User: The target is a DUF2325 domain-containing protein from Aquificaceae.

Target sequence: MKVVVLGGHDRLKVHVSNIARRYGLQIEFINKETQNNIDSALACADWVLVFTSLVGHNMVKLAKRYAGERCIFCKGHGVCALEREIKKLMDRYEEDHIDT

Starting antibody Fv, numbered sequentially along each chain: VH: QVQLVQSGAEVKKPGASVKVSCKASGYTFTLSSINWMRQAPGQGLEWMGWIAIYNPEPTYADKFQGRVTFTLDTSISTAYMELSRLRSDDTAVYYCARIPAGPRSYDKTKWGQGTLVTVSS VL: DVVMTQSPLSLPVTLGQPASISCRSSQSLSASPEYLFVHWYLQKPGQSPQLLIYLASNRNWGVPDRFSGSGSGTDFTLKISRVEAEDVGVYYCMQSLLASLTFGQGTKLEIK

Modelled complex:
Amino acid sequence: MKVVVLGGHDRLKVHVSNIARRYGLQIEFINKETQNNIDSALACADWVLVFTSLVGHNMVKLAKRYAGERCIFCKGHGVCALEREIKKLMDRYEEDHIDT
Amino acid sequence: QVQLVQSGAEVKKPGASVKVSCKASGYTFTLSSINWMRQAPGQGLEWMGWIAIYNPEPTYADKFQGRVTFTLDTSISTAYMELSRLRSDDTAVYYCARIPAGPRSYDKTKWGQGTLVTVSS
Amino acid sequence: DVVMTQSPLSLPVTLGQPASISCRSSQSLSASPEYLFVHWYLQKPGQSPQLLIYLASNRNWGVPDRFSGSGSGTDFTLKISRVEAEDVGVYYCMQSLLASLTFGQGTKLEIK
Repeated sequence: MKVVVLGGHDRLKVHVSNIARRYGLQIEFINKETQNNIDSALACADWVLVFTSLVGHNMVKLAKRYAGERCIFCKGHGVCALEREIKKLMDRYEEDHIDT
Repeated sequence: QVQLVQSGAEVKKPGASVKVSCKASGYTFTLSSINWMRQAPGQGLEWMGWIAIYNPEPTYADKFQGRVTFTLDTSISTAYMELSRLRSDDTAVYYCARIPAGPRSYDKTKWGQGTLVTVSS
Repeated sequence: DVVMTQSPLSLPVTLGQPASISCRSSQSLSASPEYLFVHWYLQKPGQSPQLLIYLASNRNWGVPDRFSGSGSGTDFTLKISRVEAEDVGVYYCMQSLLASLTFGQGTKLEIK
């Protein structure tokens, strides 16, 4: 499962990597509007977590444009908020895909 | 078996409103969205917007903004579409559908049977 | 919004012969080398649309292998190698690169 995380400080990248390993996810962290392939990353993601206090309105519009229903708008900041939102997502995802 | 069952056909006068229901069975709403489309007689398909449980704010196509409202009742697994200030050119078959928007789960695509709404004076 | 343009809009075909339907998008639907965000639906008379081909070239469950899809960039093609009577209906291409889904105008396939 591929998750794109929009917003956050560069120091969070290590924590994102640890969370990705803990939950068995592919996480792409995007915190710069000048990054190449933002459109591709959003279109190809299974889920997009948008930290609304950490991104500009243009990034929010871009996320809605490409990911639409796959956007989850998150409040808060920092590592605890990120891990809490990932856990909530994983609980919902497992519920939809339970086959044993 | 996944099914989307819509409410029956309706006949309305111009200026009225219509509310179409879409009941889901055989799957959970937790990670799914409901898209709404319409098809005027002899015409193509037109997307109206979508609603999802995990995103409380629906998205509406620009053409319908201000006239359409999507709601969910998760307790009975039912989505609703309400179109107000009806005009004769709103006569169409209205469809609800589960259409995956990401790169996976396209085998879960399902469409309701359609609901004919006729607007005539 | 992405505009999807189909051709032809009417396609009379002799039973057992091949058929080809073209769809062009107003912008590239290639998000990565792996994904082309175009899909094909068949609406049989009196029925709701059914998914035939997803992500340009993948057949949905239960779709016969006489149906195939191809394309790249802005140009996409649905092919039927041998048209059967059950293939009659209206074919639509749809893009999902943007969350605001858009459909082509439809191609009505008829047996002549």

Expert: All structures and binding outcomes here are computed predictions, not measurements.

User: The first variant combines heavy-chain P103V and light-chain L97F. Pro103 rests on target Cys44, and Leu97 on target Tyr66. If built, would it beat the starting design, our first template?

Expert: Probably not; it is predicted to fall far short. No reliable binding pose emerges, so the new contacts are unknown. Losing proline may loosen CDR-H3, or phenylalanine may crowd its site, but the two effects cannot be separated.

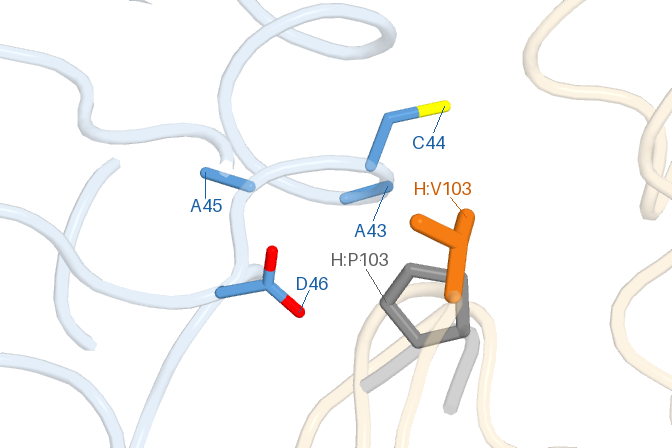
Heavy-chain P103V is shown by target Cys44, Ala45 and Asp46, with the old side chain gray, the new one orange and target residues blue. In every panel, a dashed line is a polar contact in that particular model; some don't hold up in repeat predictions, and the text doesn't count them.

User: Heavy-chain Ser33 hydrogen-bonds to target Glu69, while light-chain Leu97 meets target Tyr66. Does pairing S33H with L97T weaken or strengthen the grip?

Expert: It weakens the predicted grip greatly, leaving the antibody's placement uncertain. Histidine may be too bulky for serine's spot, and threonine offers the tyrosine less nonpolar surface. Either could be responsible.

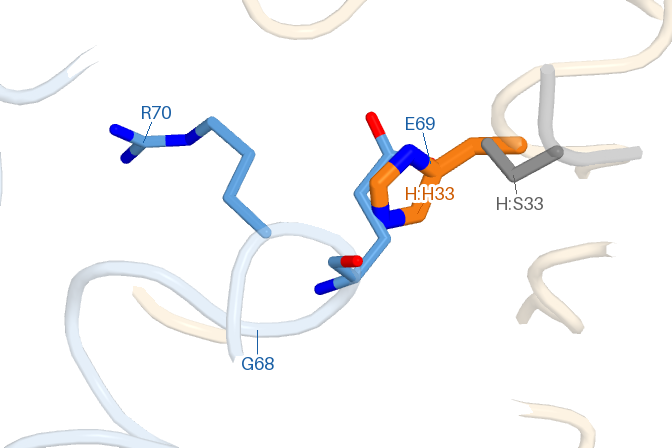
Heavy-chain S33H, overlaid on the template's pose, appears beside target Gly68, Glu69 and Arg70.

User: Light-chain Ala31, in CDR-L1, hydrogen-bonds through its backbone to target Ser40. Is A31V neutral for binding?

Expert: Yes, it is predicted to be about neutral, so the template stays. Valine lies against target Ser40 and Cys44, and that packing may offset the hydrogen bond, which no longer appears.

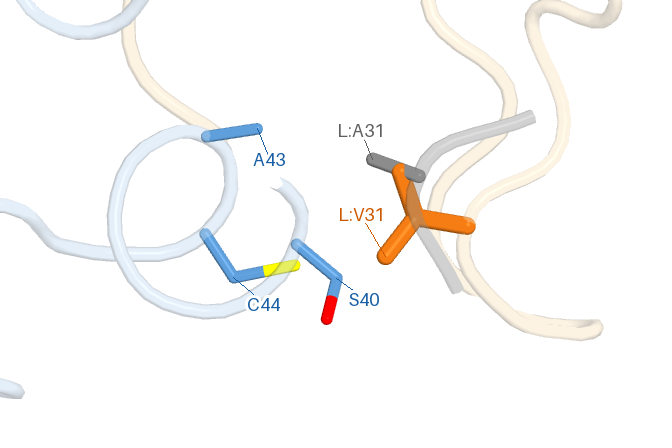
Light-chain A31V is shown with target Ser40, Ala43 and Cys44.

User: Heavy-chain S33D changes only the serine bonded to target Glu69. Is this variant a stronger binder?

Expert: No, it is predicted to be far weaker, with no dependable pose. Aspartate would put a negative charge beside the target's glutamate, probably replacing a hydrogen bond with repulsion.

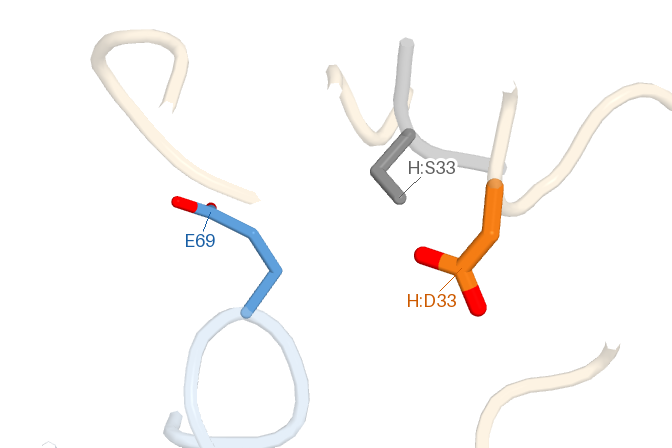
Heavy-chain S33D is shown next to target Glu69.

User: Light-chain Leu98, in CDR-L3, lies against Arg65 and Tyr66 on a target helix. Would an L98N variant outdo the template?

Expert: Probably not; its computed binding is much poorer. The complex is too uncertain to read, but a polar amide is likely a poor substitute for leucine against an aromatic ring and arginine's hydrocarbon stem.

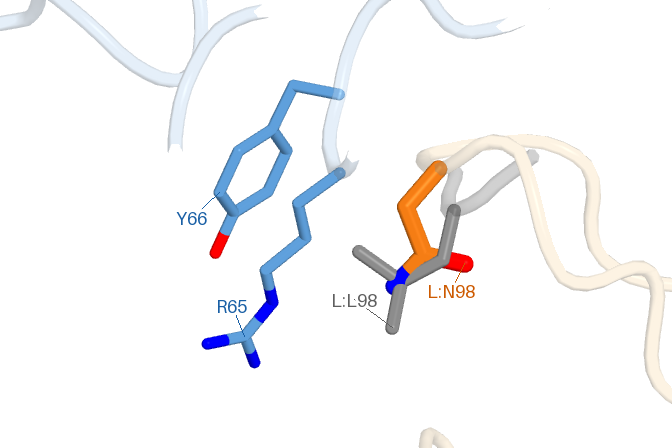
Light-chain L98N appears with target Arg65 and Tyr66.

User: Heavy-chain Tyr54 contacts target Trp47, Glu69 and Ile72 and hydrogen-bonds to that glutamate's backbone. Heavy-chain Ala101 grazes target Glu69 and Arg70. Do Y54Q and A101E together loosen or tighten binding?

Expert: They are predicted to loosen it sharply, and no trustworthy pose remains. Glutamine gives up the ring that covers two nonpolar target strand residues, while the new glutamate may repel target Glu69. Both are plausible causes.

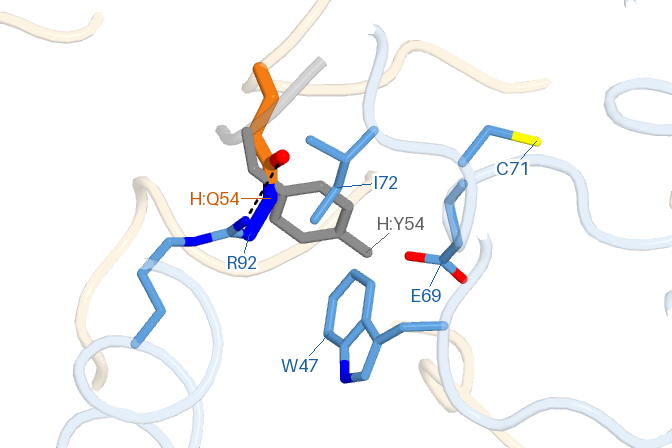
Heavy-chain Y54Q is shown among target Trp47, Glu69 and Ile72.

User: Light-chain Ala99 shares a backbone-to-backbone hydrogen bond with target Arg65. Is A99V a neutral change?

Expert: No, it is predicted to be detrimental, and the binding geometry becomes unclear. Such a bond requires the two backbones to approach closely, which a branched side chain may hinder.

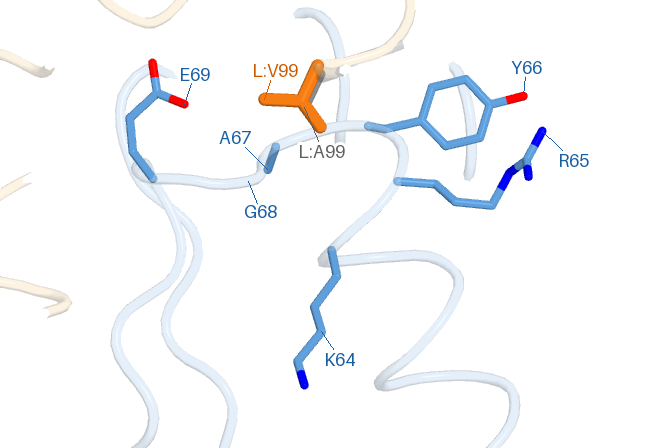
Light-chain A99V appears alongside target residues Lys64 through Glu69.

User: Heavy-chain Arg98 only brushes target Asp96. Does the R98Y variant bind more strongly?

Expert: No, it is expected to bind about as well, and is not kept. The tyrosine finds no lasting target contact, and heavy-chain Tyr54 loses its bond to the target's Glu69 backbone. The arginine apparently contributes little here.

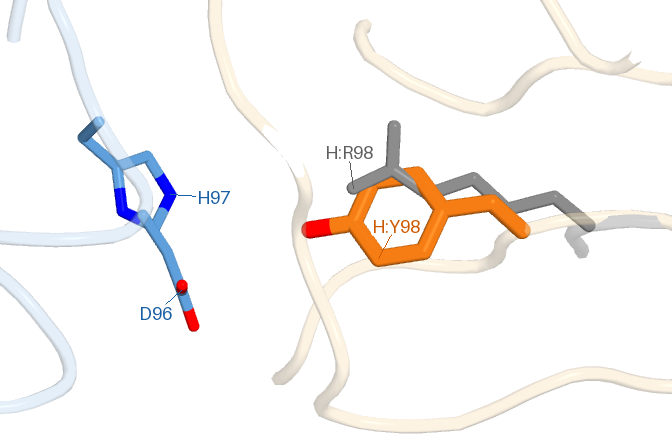
Heavy-chain R98Y is shown with target Asp96 and His97.

User: Heavy-chain Leu31, in CDR-H1, nestles among target Trp47, Arg92, Tyr93 and Asp96. If built, would L31F beat the template?

Expert: Probably not; the predictions put them even, so leucine stays. Phenylalanine keeps target Arg92 and Asp96 but loses both aromatic partners. The contacts do not explain why that costs so little.

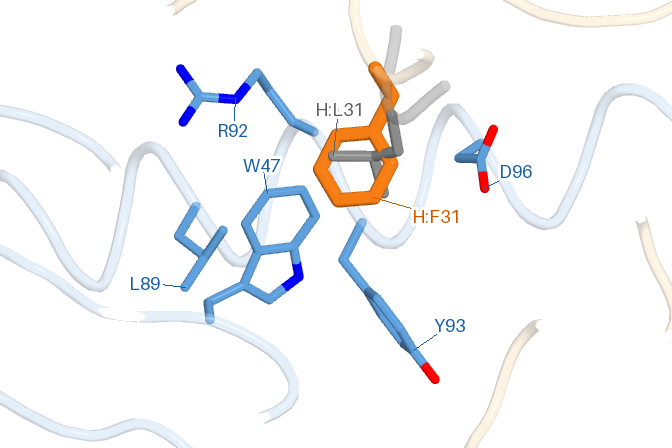
Heavy-chain L31F appears near target Trp47, Arg92, Tyr93 and Asp96.

User: Heavy-chain Arg104, in CDR-H3, forms a salt bridge with target Asp46. Does R104S weaken or strengthen the hold?

Expert: It strengthens the predicted hold, and this variant becomes the template. Serine hydrogen-bonds to the same aspartate through both its backbone and its side chain. A short polar residue may suit this target loop because it has less flexibility to give up on binding than arginine.

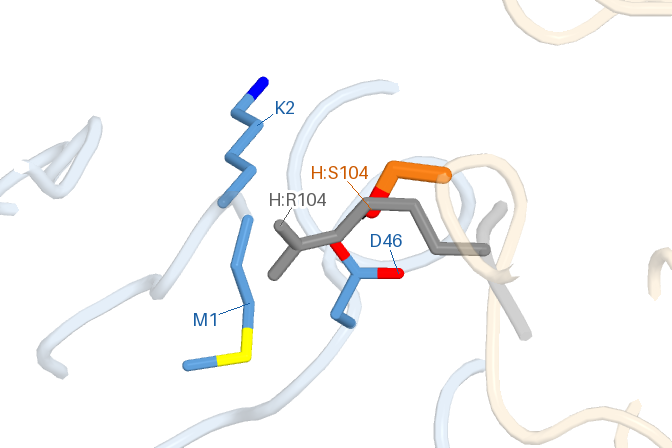
Heavy-chain R104S is shown near target Met1, Lys2 and Asp46, with the earlier binder overlaid on the variant's pose.

User: On this template, light-chain A99E replaces the alanine whose backbone bonds to target Arg65. Is that neutral?

Expert: No, it is very damaging to modelled binding, and no credible pose is found. Since valine also hurts here, limited room is a likely common cause, with glutamate's charge perhaps adding to the cost.

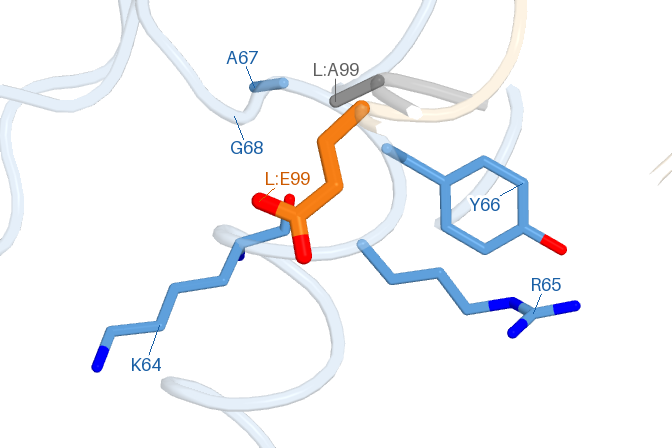
Light-chain A99E appears beside target residues Lys64 through Gly68.

User: Heavy-chain Gly26 skims target Ile98 and Asp99, and heavy-chain Ile99 just reaches target Glu69. Do G26R and I99T make a stronger binder?

Expert: Yes, it is predicted to be stronger, and both changes enter the template. The arginine only grazes target Thr100, the threonine has no consistent target partner, and heavy-chain Leu31 stops packing against target Asp96. These contacts do not account for the gain, and neither change can be credited alone.

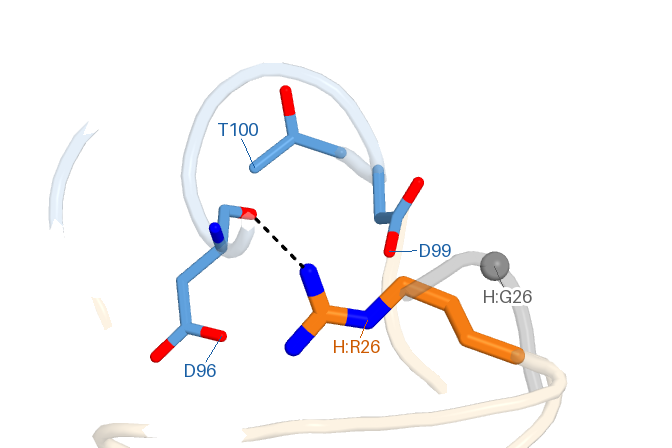
Heavy-chain G26R is shown with target Asp96, Asp99 and Thr100.

User: Heavy-chain Thr30 lightly touches target Arg92, Glu95 and Asp96, heavy-chain Ser33 sits against target Glu69, and light-chain Tyr35 covers target Cys44. Would a variant with T30R, S33R and Y35F beat the template?

Expert: Probably not; it is predicted to fall well behind. Heavy-chain Arg30 makes a salt bridge to target Glu95 and a backbone hydrogen bond to target Asp96, and the phenylalanine keeps the cysteine contact. Heavy-chain Arg33 pairs with target Glu69 but comes close to the positive target Arg70, while heavy-chain Asn35 loses its hydrogen bond to that glutamate. Repulsion and the lost bond may outweigh the new salt bridges, though no change is isolated.

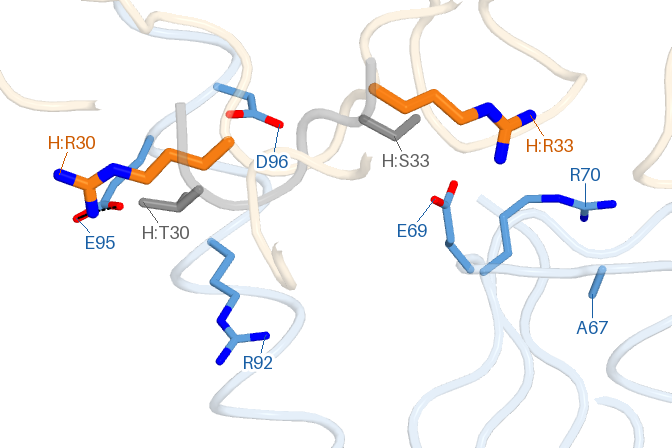
Heavy-chain T30R and S33R appear with target Glu69, Arg70, Glu95 and Asp96.

User: Next come heavy-chain S33T and light-chain F37I and L97F. On the target, the serine meets Glu69, the phenylalanine Ala43 and Cys44, and the leucine Tyr66. Is the grip weakened or strengthened?

Expert: Weakened, according to the prediction. Threonine still touches target Glu69, but heavy-chain Asn35 again loses its bond there. Light-chain Ile37 keeps only target Ala43. Light-chain Phe97 reaches target Ala43 as well as Tyr66, and light-chain Ala31 picks up target Cys44, but those additions apparently fail to make up for the losses.

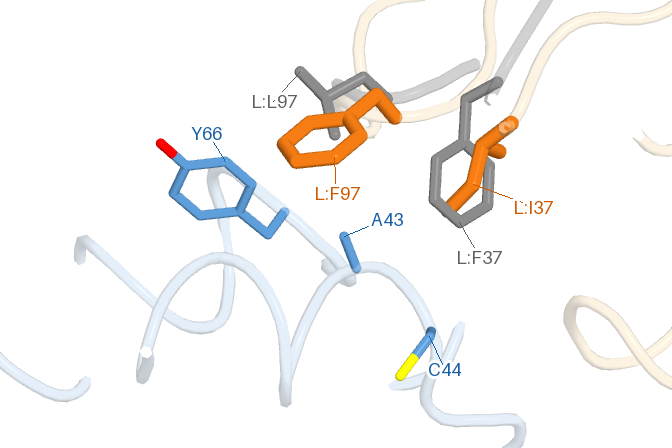
Light-chain F37I and L97F are shown by target Ala43, Cys44 and Tyr66.

User: Heavy-chain Trp50 lies over target Gly68 and Glu69. Heavy-chain Ala101 now touches target Arg70 and makes a backbone hydrogen bond with it, and light-chain Tyr35 meets target Cys44. Are W50Y, A101S and Y35F together neutral?

Expert: No, they are predicted to be beneficial, and all three join the template. Both new aromatic rings keep their predecessors' partners, while the serine touches and hydrogen-bonds to both target Glu69 and Arg70. A small hydroxyl that can donate and accept hydrogen bonds suits this oppositely charged pair. That is a plausible source of the gain, although the ring changes may contribute.

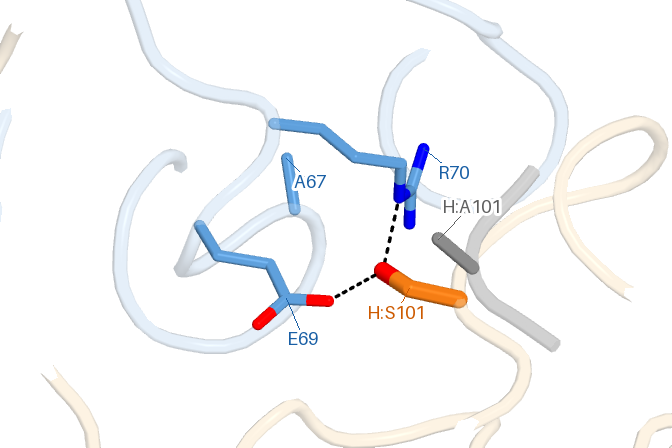
Heavy-chain A101S appears with target Ala67, Glu69 and Arg70.

User: Heavy-chain Leu31 now contacts target Trp47, Leu89, Arg92 and Tyr93, with a backbone bond to target Asp96. Heavy-chain Lys108 brushes target His97, and light-chain Phe37 spans target Ala43 and Cys44. Do L31R, K108T and F37L give a stronger binder?

Expert: No, a much weaker one is predicted. Arginine keeps the backbone bond but lies against target Tyr93, Asp96 and His97, leaving target Trp47 and Leu89. Threonine makes no stable target contact, light-chain Leu37 misses target Cys44, and heavy-chain Ser101 no longer packs against target Glu69. Lost nonpolar packing on both chains is a likely cause.

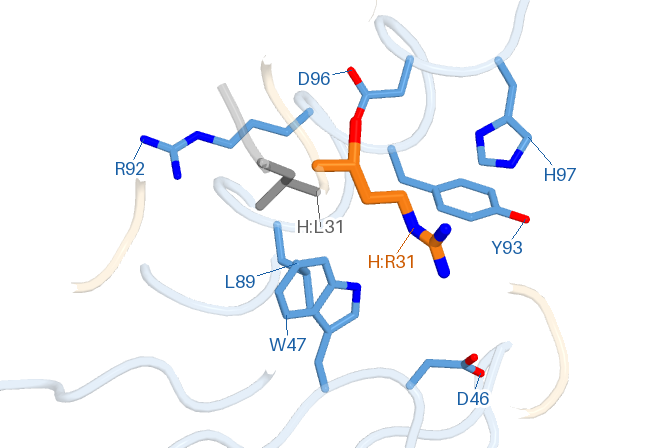
Heavy-chain L31R is shown among target Trp47, Leu89, Tyr93, Asp96 and His97.

User: Consider heavy-chain R26S, Y50H and G102P. On the target, the arginine now rests on Asp99, the tyrosine covers Gly68 and Glu69, and the glycine skims Ala43 and Arg70. Do these changes loosen or tighten the hold?

Expert: They loosen the computed hold greatly. Histidine keeps tyrosine's partners and adds a bond to the target's Glu69 backbone, and proline presses on target Asp46 and Arg70. However, the new serine scarcely reaches target Asp99, and heavy-chain Ser101 loses its packing against target Glu69. Proline may distort CDR-H3, but the contacts alone do not explain so large a drop.

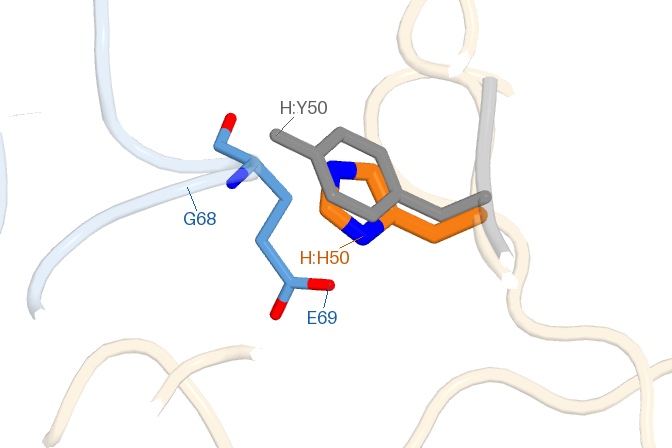
Heavy-chain Y50H appears beside target Gly68 and Glu69.

User: Heavy-chain R26G and Y50W restore the starting residues at the contacts with target Asp99 and with target Gly68 and Glu69. Heavy-chain S101P replaces the serine bonded to target Glu69 and Arg70. Would all three together beat the template?

Expert: Probably not; the variant is predicted to fall short. Glycine only grazes the target's tail, and tryptophan keeps the same partners. Proline touches target Trp47 and has a backbone bond to target Arg70, while heavy-chain Arg98 gains a salt bridge with target Asp96. Losing serine's hydroxyl may outweigh these additions, though the reversions could also matter.

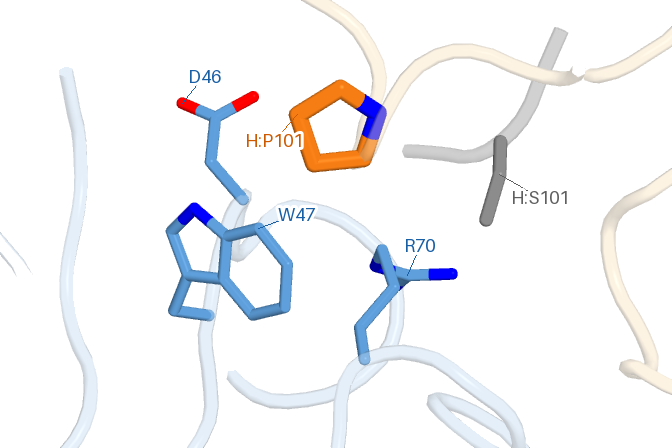
Heavy-chain S101P is shown by target Asp46, Trp47 and Arg70, with the template overlaid on the variant's pose.

User: Which design ranks best overall?

Expert: The one carrying heavy-chain G26R, W50Y, I99T, A101S and R104S with light-chain Y35F. Its predicted binding is far better than the starting design's, and its interface is modelled with confidence.

Its sequence: VH: QVQLVQSGAEVKKPGASVKVSCKASRYTFTLSSINWMRQAPGQGLEWMGYIAIYNPEPTYADKFQGRVTFTLDTSISTAYMELSRLRSDDTAVYYCARTPSGPSSYDKTKWGQGTLVTVSS VL: DVVMTQSPLSLPVTLGQPASISCRSSQSLSASPEFLFVHWYLQKPGQSPQLLIYLASNRNWGVPDRFSGSGSGTDFTLKISRVEAEDVGVYYCMQSLLASLTFGQGTKLEIK

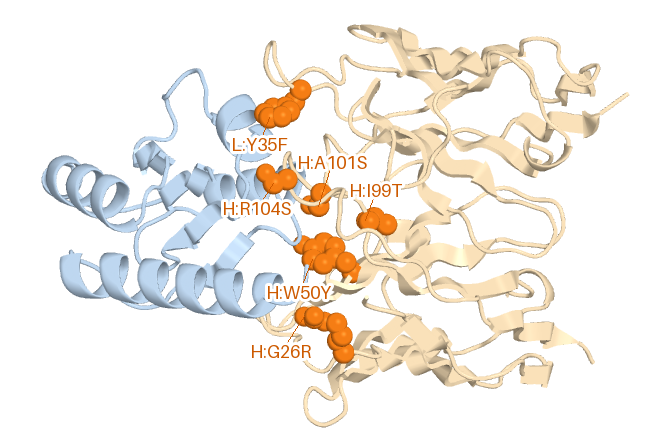
The whole final complex shows the target in pale blue and the binder in pale orange, with side chains that differ from the start as orange spheres.

User: What does this target want from a binder?

Expert: The predictions favor small, neutral hydrogen-bonding residues at its charged loops: heavy-chain Ser33, Asn35 and Ser101 around target Glu69 and Arg70, and heavy-chain Ser104 at target Asp46.

Around these, they favor nonpolar and aromatic packing. Heavy-chain Leu31 and Tyr54 cover the patch around target Trp47, and heavy-chain Tyr50 lies over target Gly68 and Glu69. Heavy-chain Pro103 and light-chain Phe35 and Phe37 surround target Cys44, while light-chain Leu97 and Leu98 meet target Tyr66. Light-chain position 99 does best as a small alanine, its backbone bonded to target Arg65.

They disfavor an acid at heavy-chain 33, a polar replacement for light-chain Leu98 and larger residues at light-chain 99. Less certainly, because the changes come in groups, they disfavor bulk at heavy-chain 33, charge at heavy-chain 31 or 101, and losing the rings at heavy-chain 54 or light-chain 37. An added salt bridge is no guarantee of better predicted binding.